# Reshaping a nanobody against a DUF2795 protein

The target is a DUF2795 domain-containing protein from Actinomycetospora, possibly just one domain of it.

Target sequence: MAAVLDGIDFPVRPWQIAAAADEFGVDALTRTKIAQIPDREYSDVFDIVVALTSTPAHLRSRRPL

Starting nanobody, numbered sequentially along the chain: QVQLQESGGGLVQPGGSLRLSCAASGSISDLLLVGWYRQAPGKQREPVAISLTEDYLGYAEPVKGRFTISRDNAQNKVYLQMNSLKPEDTAVYYCWLFDWATDEHSWGQGTQVTVSS

The two are predicted to dock like this:
């Protein structure tokens, strides 16, 4: 994951992070995590890592019954 | 599950410094993300500093230039050096580990940091 982030020019959106990850050939687990982060601009590595380590986006969009 | 124990909190005057330590009960490998979160009264727990690797460190905007995260993999310890402390830094600080493979979060018990004149 660090190598993917090293090649990125900020600010970035999730599709740009995914493209970089595909170029480096990350494993399926990492690709899935990238696909689940919120669709917004990310300003730095901290912003991305917080999103990648938070509750997946589909869980954040669901309301408890 | 790795157990975490924070230390180094306390009462300090504005402009002062503190060094927080976190001891892990198991190995801290390069496959684990490490960091510090904090929770002020009446607020949500927020990330403060994260180490992705020893070479990739990130900080929340309010602490940039004042706080430094580091790790000692040989001793399974994580540190947070806090300089130029402000009253708004008052919170319980939690050591944090994240297992990339399992999405599991590990939290310490927390250490209180109070910045008051």
């Amino acid at each position: 994951m660090a190598a993917v982030l090293d090649g990125i020019d900020f600010p970035v959106r999730p599709w740009q992070i995914a493209a970089a990850a595909d170029e480096f050939g990350v494993d399926a687990l990492t690709r899935t995590k990238i696909a689940q982060i919120p669709d917004r601009e990310y300003s730095d590595v901290f912003d991305i890592v917080v999103a990648l380590t938070s509750t997946p986006a589909h869980l954040r969009s669901r309301r408890p019954l | 599950q790795v157990q975490l124990q924070e230390s180094g909190g306390g009462l300090v005057q504005p402009g002062g410094s503190l060094r927080l330590s976190c001891a892990a009960s198991g190995s801290i490998s390069d496959l684990l993300l490490v960091g510090w979160y904090r929770q002020a009264p009446g607020k949500q727990r927020e990330p403060v500093a994260i180490s992705l690797t020893e070479d990739y460190l990130g900080y929340a905007e309010p602490v940039k230039g004042r706080f430094t995260i580091s790790r000692d993999n040989a001793q399974n310890k994580v540190y947070l050096q806090m300089n130029s402390l402000k009253p708004e830094d008052t919170a319980v600080y939690y050591c944090w580990l994240f297992d990339w493979a399992t999405d599991e979060h590990s939290w310490g018990q927390g250490t209180q940091v109070t910045v008051s004149s």

Every structure here, and every gain, loss or tie, is a computational estimate rather than a measurement.

## CDR2 and the charged contacts

The first trial makes three swaps in the binder's CDR2: I50F, G58L and Y59K. Ile50 rests against the target's Phe46, Val49 and Val50, while Gly58 and Tyr59 only graze Phe46. The variant comes out level with the starting design in the prediction, so the start remains the incumbent, our best design so far.

Phe50 keeps the same partners, Lys59 stays marginal, and Leu58 reaches the target's Val45, Phe46 and Val49. However, binder Tyr56 loses its hydrogen bond to target Asp6, and binder Lys64 its salt bridge to Asp44. The new packing and those losses may cancel.

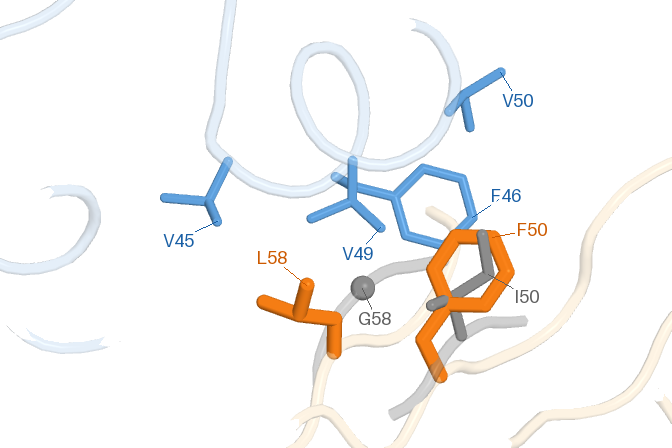
I50F and G58L beside target Val45, Phe46, Val49 and Val50, with old side chains in gray, new ones in orange and target residues in blue. Here and below, any dashes link polar atoms that lie close in one sampled model; only those that persist from model to model count as bonds in the text.

Next come L33E in CDR1 and D103S in CDR3. The binder's Leu33 brushes target Val49 and Thr53, and its Asp103 forms a salt bridge with target Lys33. This pair falls behind in the prediction. The complex cannot be placed with confidence, so there are no new contacts to read. Putting a charge beside a valine and removing an ion pair are both plausible costs.

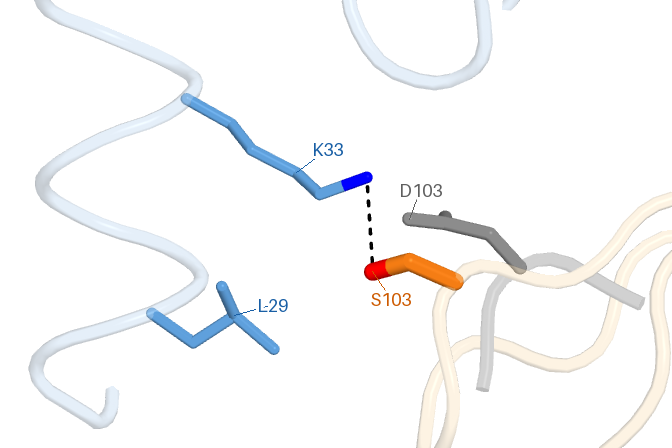
D103S near the target's Leu29 and Lys33.

The third trial pairs Y56M with G58L. Binder Tyr56 lies against target Ala2 and Asp6 and hydrogen-bonds to the latter, while Gly58 scarcely meets Phe46. The design comes out ahead in the prediction, and both swaps enter the incumbent.

Met56 still touches Ala2 and Asp6, without the hydrogen bond. Leu58 again covers Val45, Phe46 and Val49, and this time the Lys64 salt bridge survives. Covering a greasy helix face that glycine left open is a likely benefit, although neither swap is tested alone.

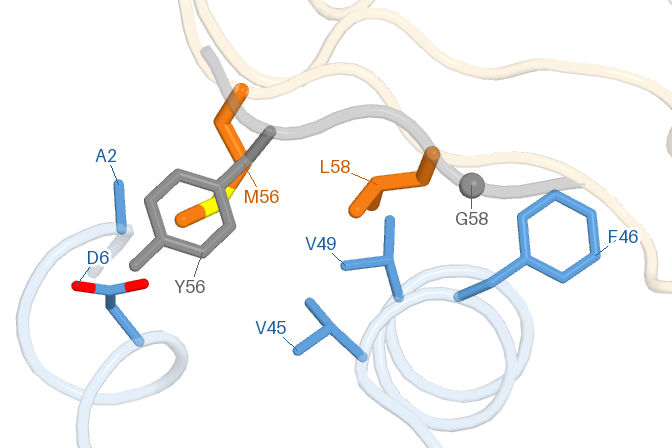
Y56M and G58L with target Ala2, Asp6, Val45, Phe46 and Val49.

## Around the target's Phe46

L58Y, Y59R and D103N arrive together. In the incumbent, Leu58 covers target Val45, Phe46 and Val49, Tyr59 skims Phe46, and Asp103 pairs with Lys33. The prediction puts this variant far behind.

Tyr58 loses Val49, Arg59 remains peripheral, and Asn103 contacts Lys33 with a hydrogen bond in place of the salt bridge. Binder Trp100 also loses its hold on target Thr30 and its backbone hydrogen bond to Lys33. Fresh contacts with target Leu5, Val49 and Thr53 apparently cannot make up for disruption in both CDR2 and CDR3.

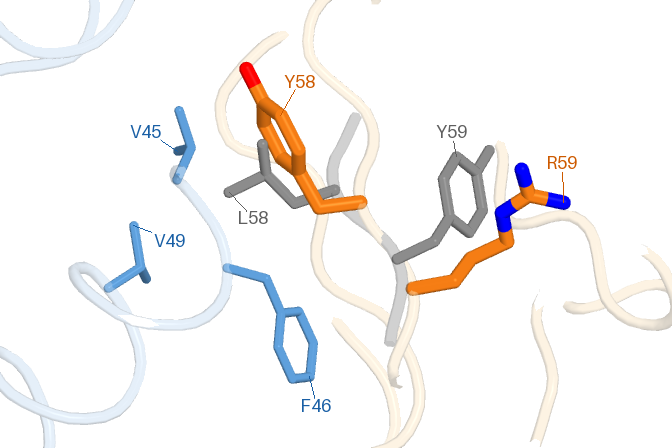
L58Y and Y59R beside target Val45, Phe46 and Val49.

The fifth trial tries Y59F and E104K. Binder Tyr59 has only its glancing contact with Phe46, and Glu104 has no consistent partner on the target. The result comes out behind in the prediction. The binder shifts, and neither new side chain settles against the target, so their contacts do not explain the drop.

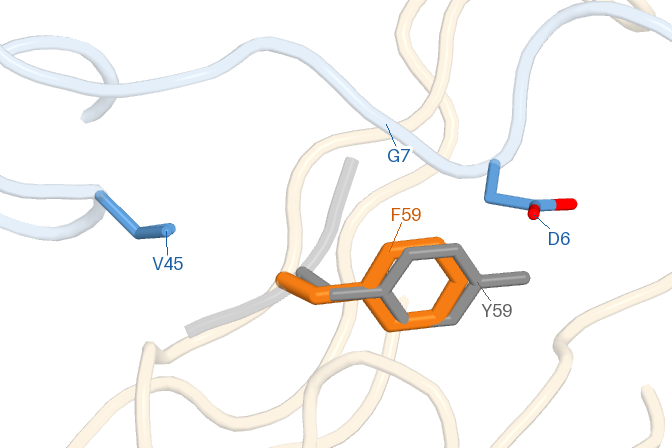
Y59F with target Asp6, Gly7 and Val45, the old binder overlaid on the new pose.

Y59F appears again, now with A101F in CDR3, where the alanine just reaches target Leu29. The prediction has this design about even with the incumbent, which stays. Phe101 makes fuller contact with Leu29, and Phe59 grazes Phe46 as tyrosine did. Extra hydrophobic contact does not guarantee a gain, perhaps because this one lies at the rim.

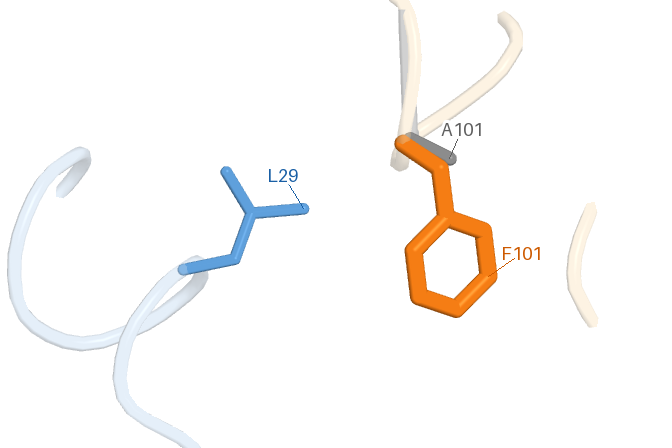
A101F next to the target's Leu29.

The following trial combines T53G and L58F. The binder's Thr53 lightly touches target Ala2, and Leu58 sits on Val45, Phe46 and Val49. Neither ahead nor behind in the prediction, the variant leaves the incumbent in place.

Gly53 has no lasting contact, and the binder docks differently, with Phe58 against target Ile8, Phe10, Val45 and Ile48. The tie therefore says little about whether phenylalanine fits the site leucine occupies.

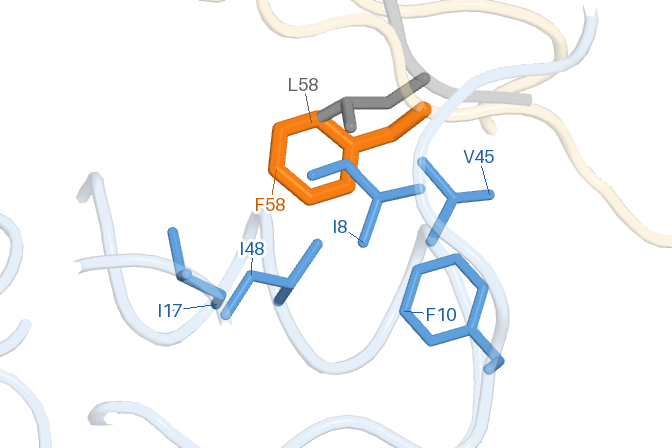
L58F among target Ile8, Phe10, Ile17, Val45 and Ile48, the old binder overlaid on the new pose.

## CDR3 and the target's Lys33

Trial eight joins Y59F to D103E, altering the binder's light touch on Phe46 and its salt bridge to Lys33. It comes out behind in the prediction. The binder adopts another pose, with Phe59 on target Asp6 and Gly7 and Glu103 hydrogen-bonded to Thr55. Glutamate keeps the charge but adds a carbon, and that reach may suit the original ion pair poorly. With Y59F also present, this remains an inference.

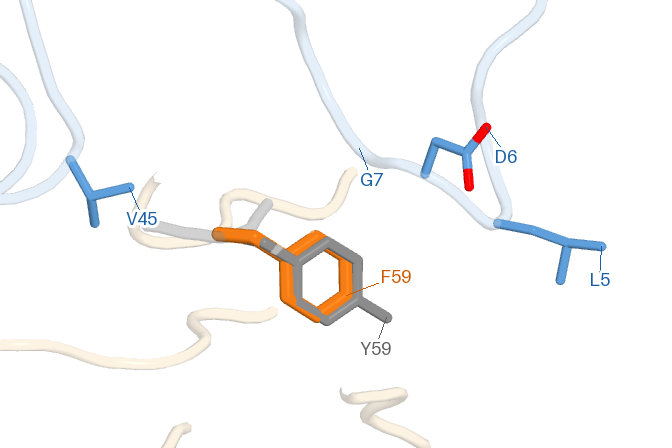
Y59F with target Leu5, Asp6, Gly7 and Val45, the old binder overlaid on the new pose.

L58Y is then paired with W100L. Binder Leu58 covers Val45, Phe46 and Val49. Trp100 lies against target Met1, Thr30, Lys33 and Leu52, with a hydrogen bond to Thr30 and a backbone hydrogen bond to Lys33. In the prediction, this design lands far behind.

The pose shifts, Leu100 only brushes Lys33, and Tyr58 again misses Val49. Binder His105 gains packing on target Thr53, and Glu61 moves away from the like-charged Asp44, but these appear to be small compensations. Leucine has neither tryptophan's broad ring nor its side-chain hydrogen-bond donor, which probably accounts for part of the loss.

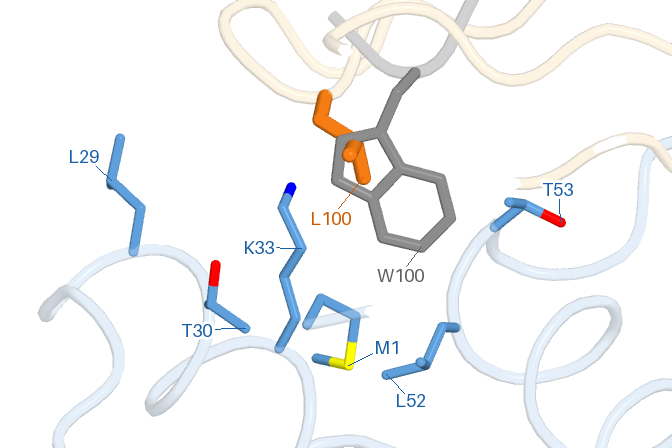
W100L with target Met1, Leu29, Thr30, Lys33, Leu52 and Thr53.

W100Y and D103Y put tyrosines in place of that same tryptophan and the aspartate paired with Lys33. They come out well behind in the prediction, a large drop. In a shifted pose, Tyr100 merely skims target Leu29, Tyr103 hardly meets Lys33, and binder Met56 loses Ala2. An aromatic ring alone does not seem to reproduce Trp100's fit, though the salt bridge disappears at the same time.

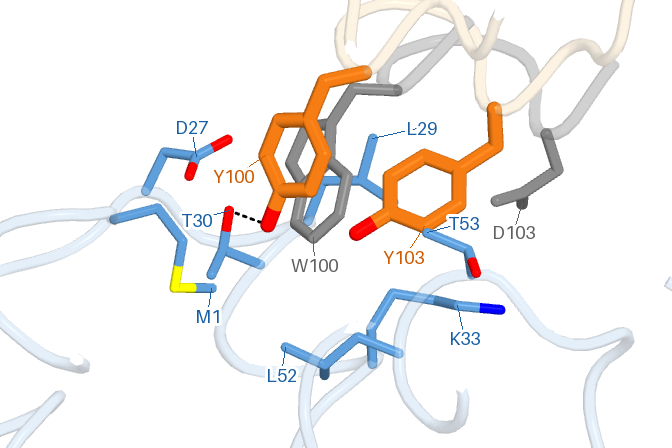
W100Y and D103Y near target Met1, Asp27, Leu29, Thr30, Lys33, Leu52 and Thr53.

## The target's N-terminus and the surrounding loops

Trial eleven brings S29T, L52F and E104K. The binder's Leu52, in CDR2, touches target Ala2 and Val49, while Ser29 and Glu104 make no regular contact. This set comes out ahead in the prediction, and all three swaps are carried forward.

Phe52 spans target Met1, Ala2, Leu5 and Val49, and binder Met56 now reaches Leu5 too. Thr29 and Lys104 stay clear of the target. The larger ring bridging two hydrophobic stretches is the most visible explanation, though indirect help from the other swaps cannot be excluded.

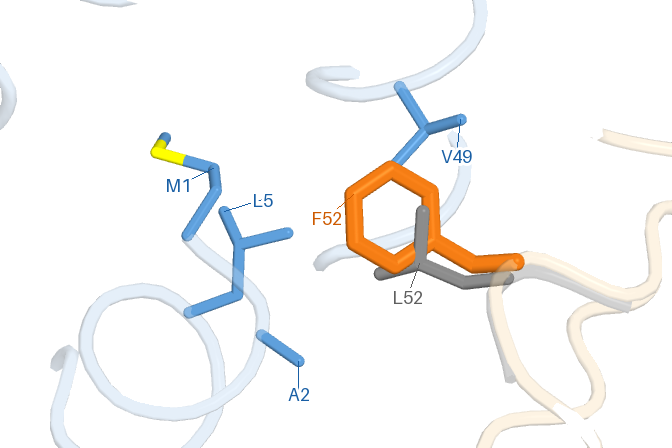
L52F against target Met1, Ala2, Leu5 and Val49.

Back in CDR3, the swaps are F98N and A101L. Binder Phe98 leans on target Thr53, and Ala101 grazes Leu29. The variant trails the new incumbent in the prediction. Asn98 still meets Thr53, Leu101 remains marginal, and binder Phe52 loses Leu5. A small polar side chain may support the interface less well than the ring did, even with the same partner.

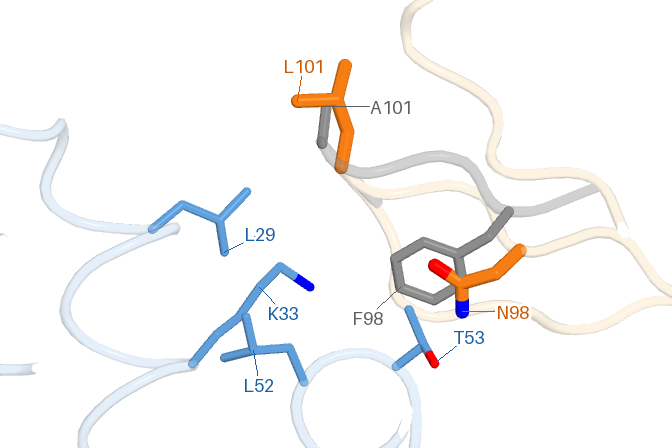
F98N and A101L with target Leu29, Lys33, Leu52 and Thr53.

L31D and L32N change two CDR1 leucines, neither of which has a stable contact with the target. The prediction places the pair ahead, and both join the incumbent. Asp31 and Asn32 make no stable contact either, so the interface does not explain the gain. Polar residues might suit the loop's shape or its exposure to water.

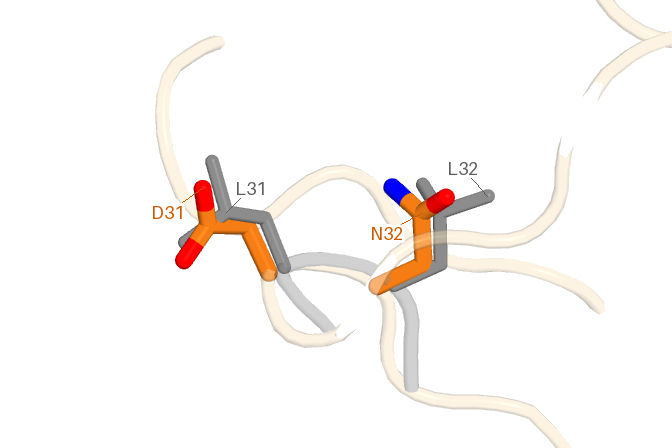
L31D and L32N, with no target residue close enough to be drawn.

The next trial restores three starting residues through N32L, F52L and M56Y. Binder Asn32 is off the interface, Phe52 spans target Met1, Ala2, Leu5 and Val49, and Met56 touches Ala2 and Leu5. The combination comes out far behind in the prediction.

Leu32 stays off the target, and Leu52 holds only Val49. Tyr56 touches Ala2 and regains its hydrogen bond to Asp6, but neither it nor Leu52 reaches Leu5. That bond appears a poor trade for the lost packing, although the CDR1 reversal may also contribute.

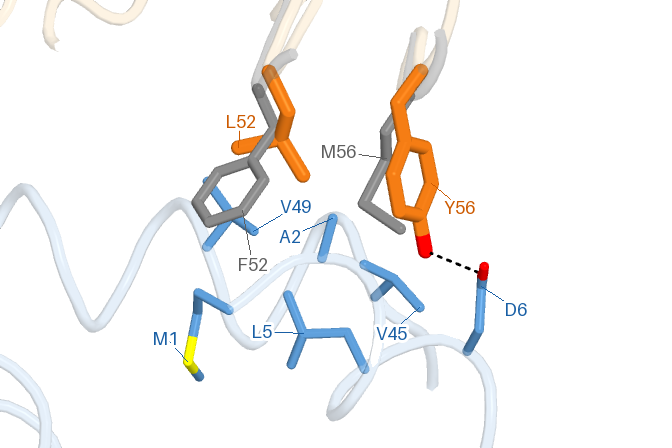
M56Y and F52L with target Met1, Ala2, Leu5, Asp6, Val45 and Val49.

F52A and M56Y change the same two CDR2 residues, which share target Ala2 and Leu5. This design ends up behind in the prediction. Ala52 has no dependable contact, and Tyr56 lies against Ala2 and Val45, so both again miss Leu5. The drop is smaller than in the previous trial despite the smaller residue at 52, suggesting that size there is only part of the story.

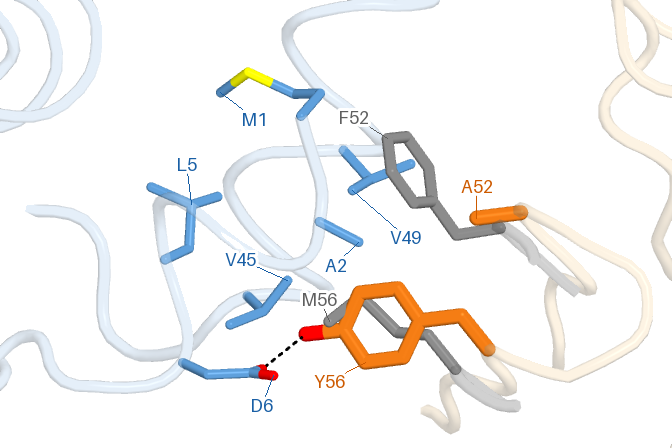
M56Y and F52A with target Met1, Ala2, Leu5, Asp6, Val45 and Val49.

Another pairing is L33A with F52L. Binder Leu33 lightly touched target Val49 and Thr53 in the starting design, and Phe52 bridges Val49 and the N-terminus. The prediction leaves this variant far behind.

Ala33 makes no steady contact, Leu52 keeps only Ala2 and Val49, and Met56 loses Leu5. Binder Trp100 picks up target Thr53 but gives up its packing and hydrogen bond with Thr30. Shrinking both side chains may remove support for neighbouring residues as well as direct contact.

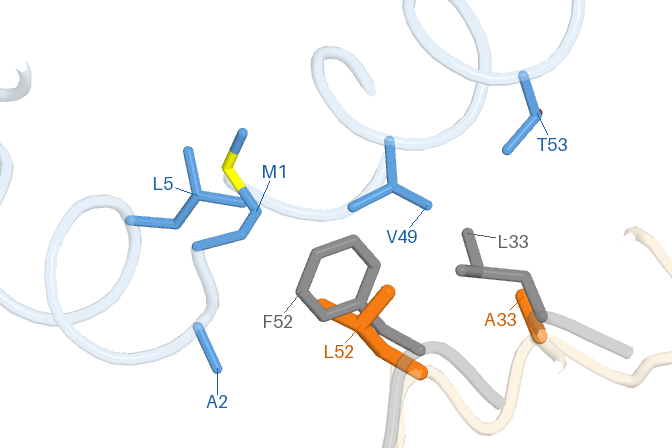
F52L and L33A with target Met1, Ala2, Leu5, Val49 and Thr53.

## The whole interface

The best design is the one from trial thirteen, carrying S29T, L31D, L32N, L52F, Y56M, G58L and E104K. It comes out far ahead of the start in the prediction, with a confidently modelled interface.

Final sequence: QVQLQESGGGLVQPGGSLRLSCAASGSITDDNLVGWYRQAPGKQREPVAISFTEDMLLYAEPVKGRFTISRDNAQNKVYLQMNSLKPEDTAVYYCWLFDWATDKHSWGQGTQVTVSS

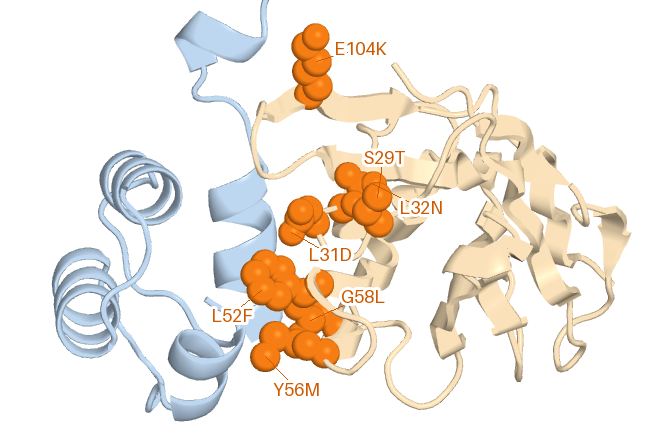
The final complex, with the target in pale blue, the binder in pale orange and side chains that differ from the start as orange spheres.

The predictions favor a hydrophobic surface across the target's Val45, Phe46, Val49 and Val50, supplied by binder Pro47, Ile50, Leu58 and Ala60. They favor extending it to target Met1, Ala2 and Leu5 with a phenylalanine at binder position 52 and a flexible, nonpolar methionine at 56.

In CDR3, the preferred designs keep Trp100 against target Thr30, Lys33 and Leu52. Target Thr53 is covered by binder Trp96 and Phe98, with His105 hydrogen-bonding to its backbone. Two salt bridges complete the interface, from binder Asp103 to target Lys33 and from binder Lys64 to target Asp44. Away from the target, the polar pair at binder positions 31 and 32 is favored over leucines.

Because the swaps came in groups, the cautions rest on recurring patterns. The predictions disfavor designs that replace Trp100, Asp103 or Leu33, shrink Phe52, or put tyrosine at 58, and no design that changes Tyr59 comes out ahead.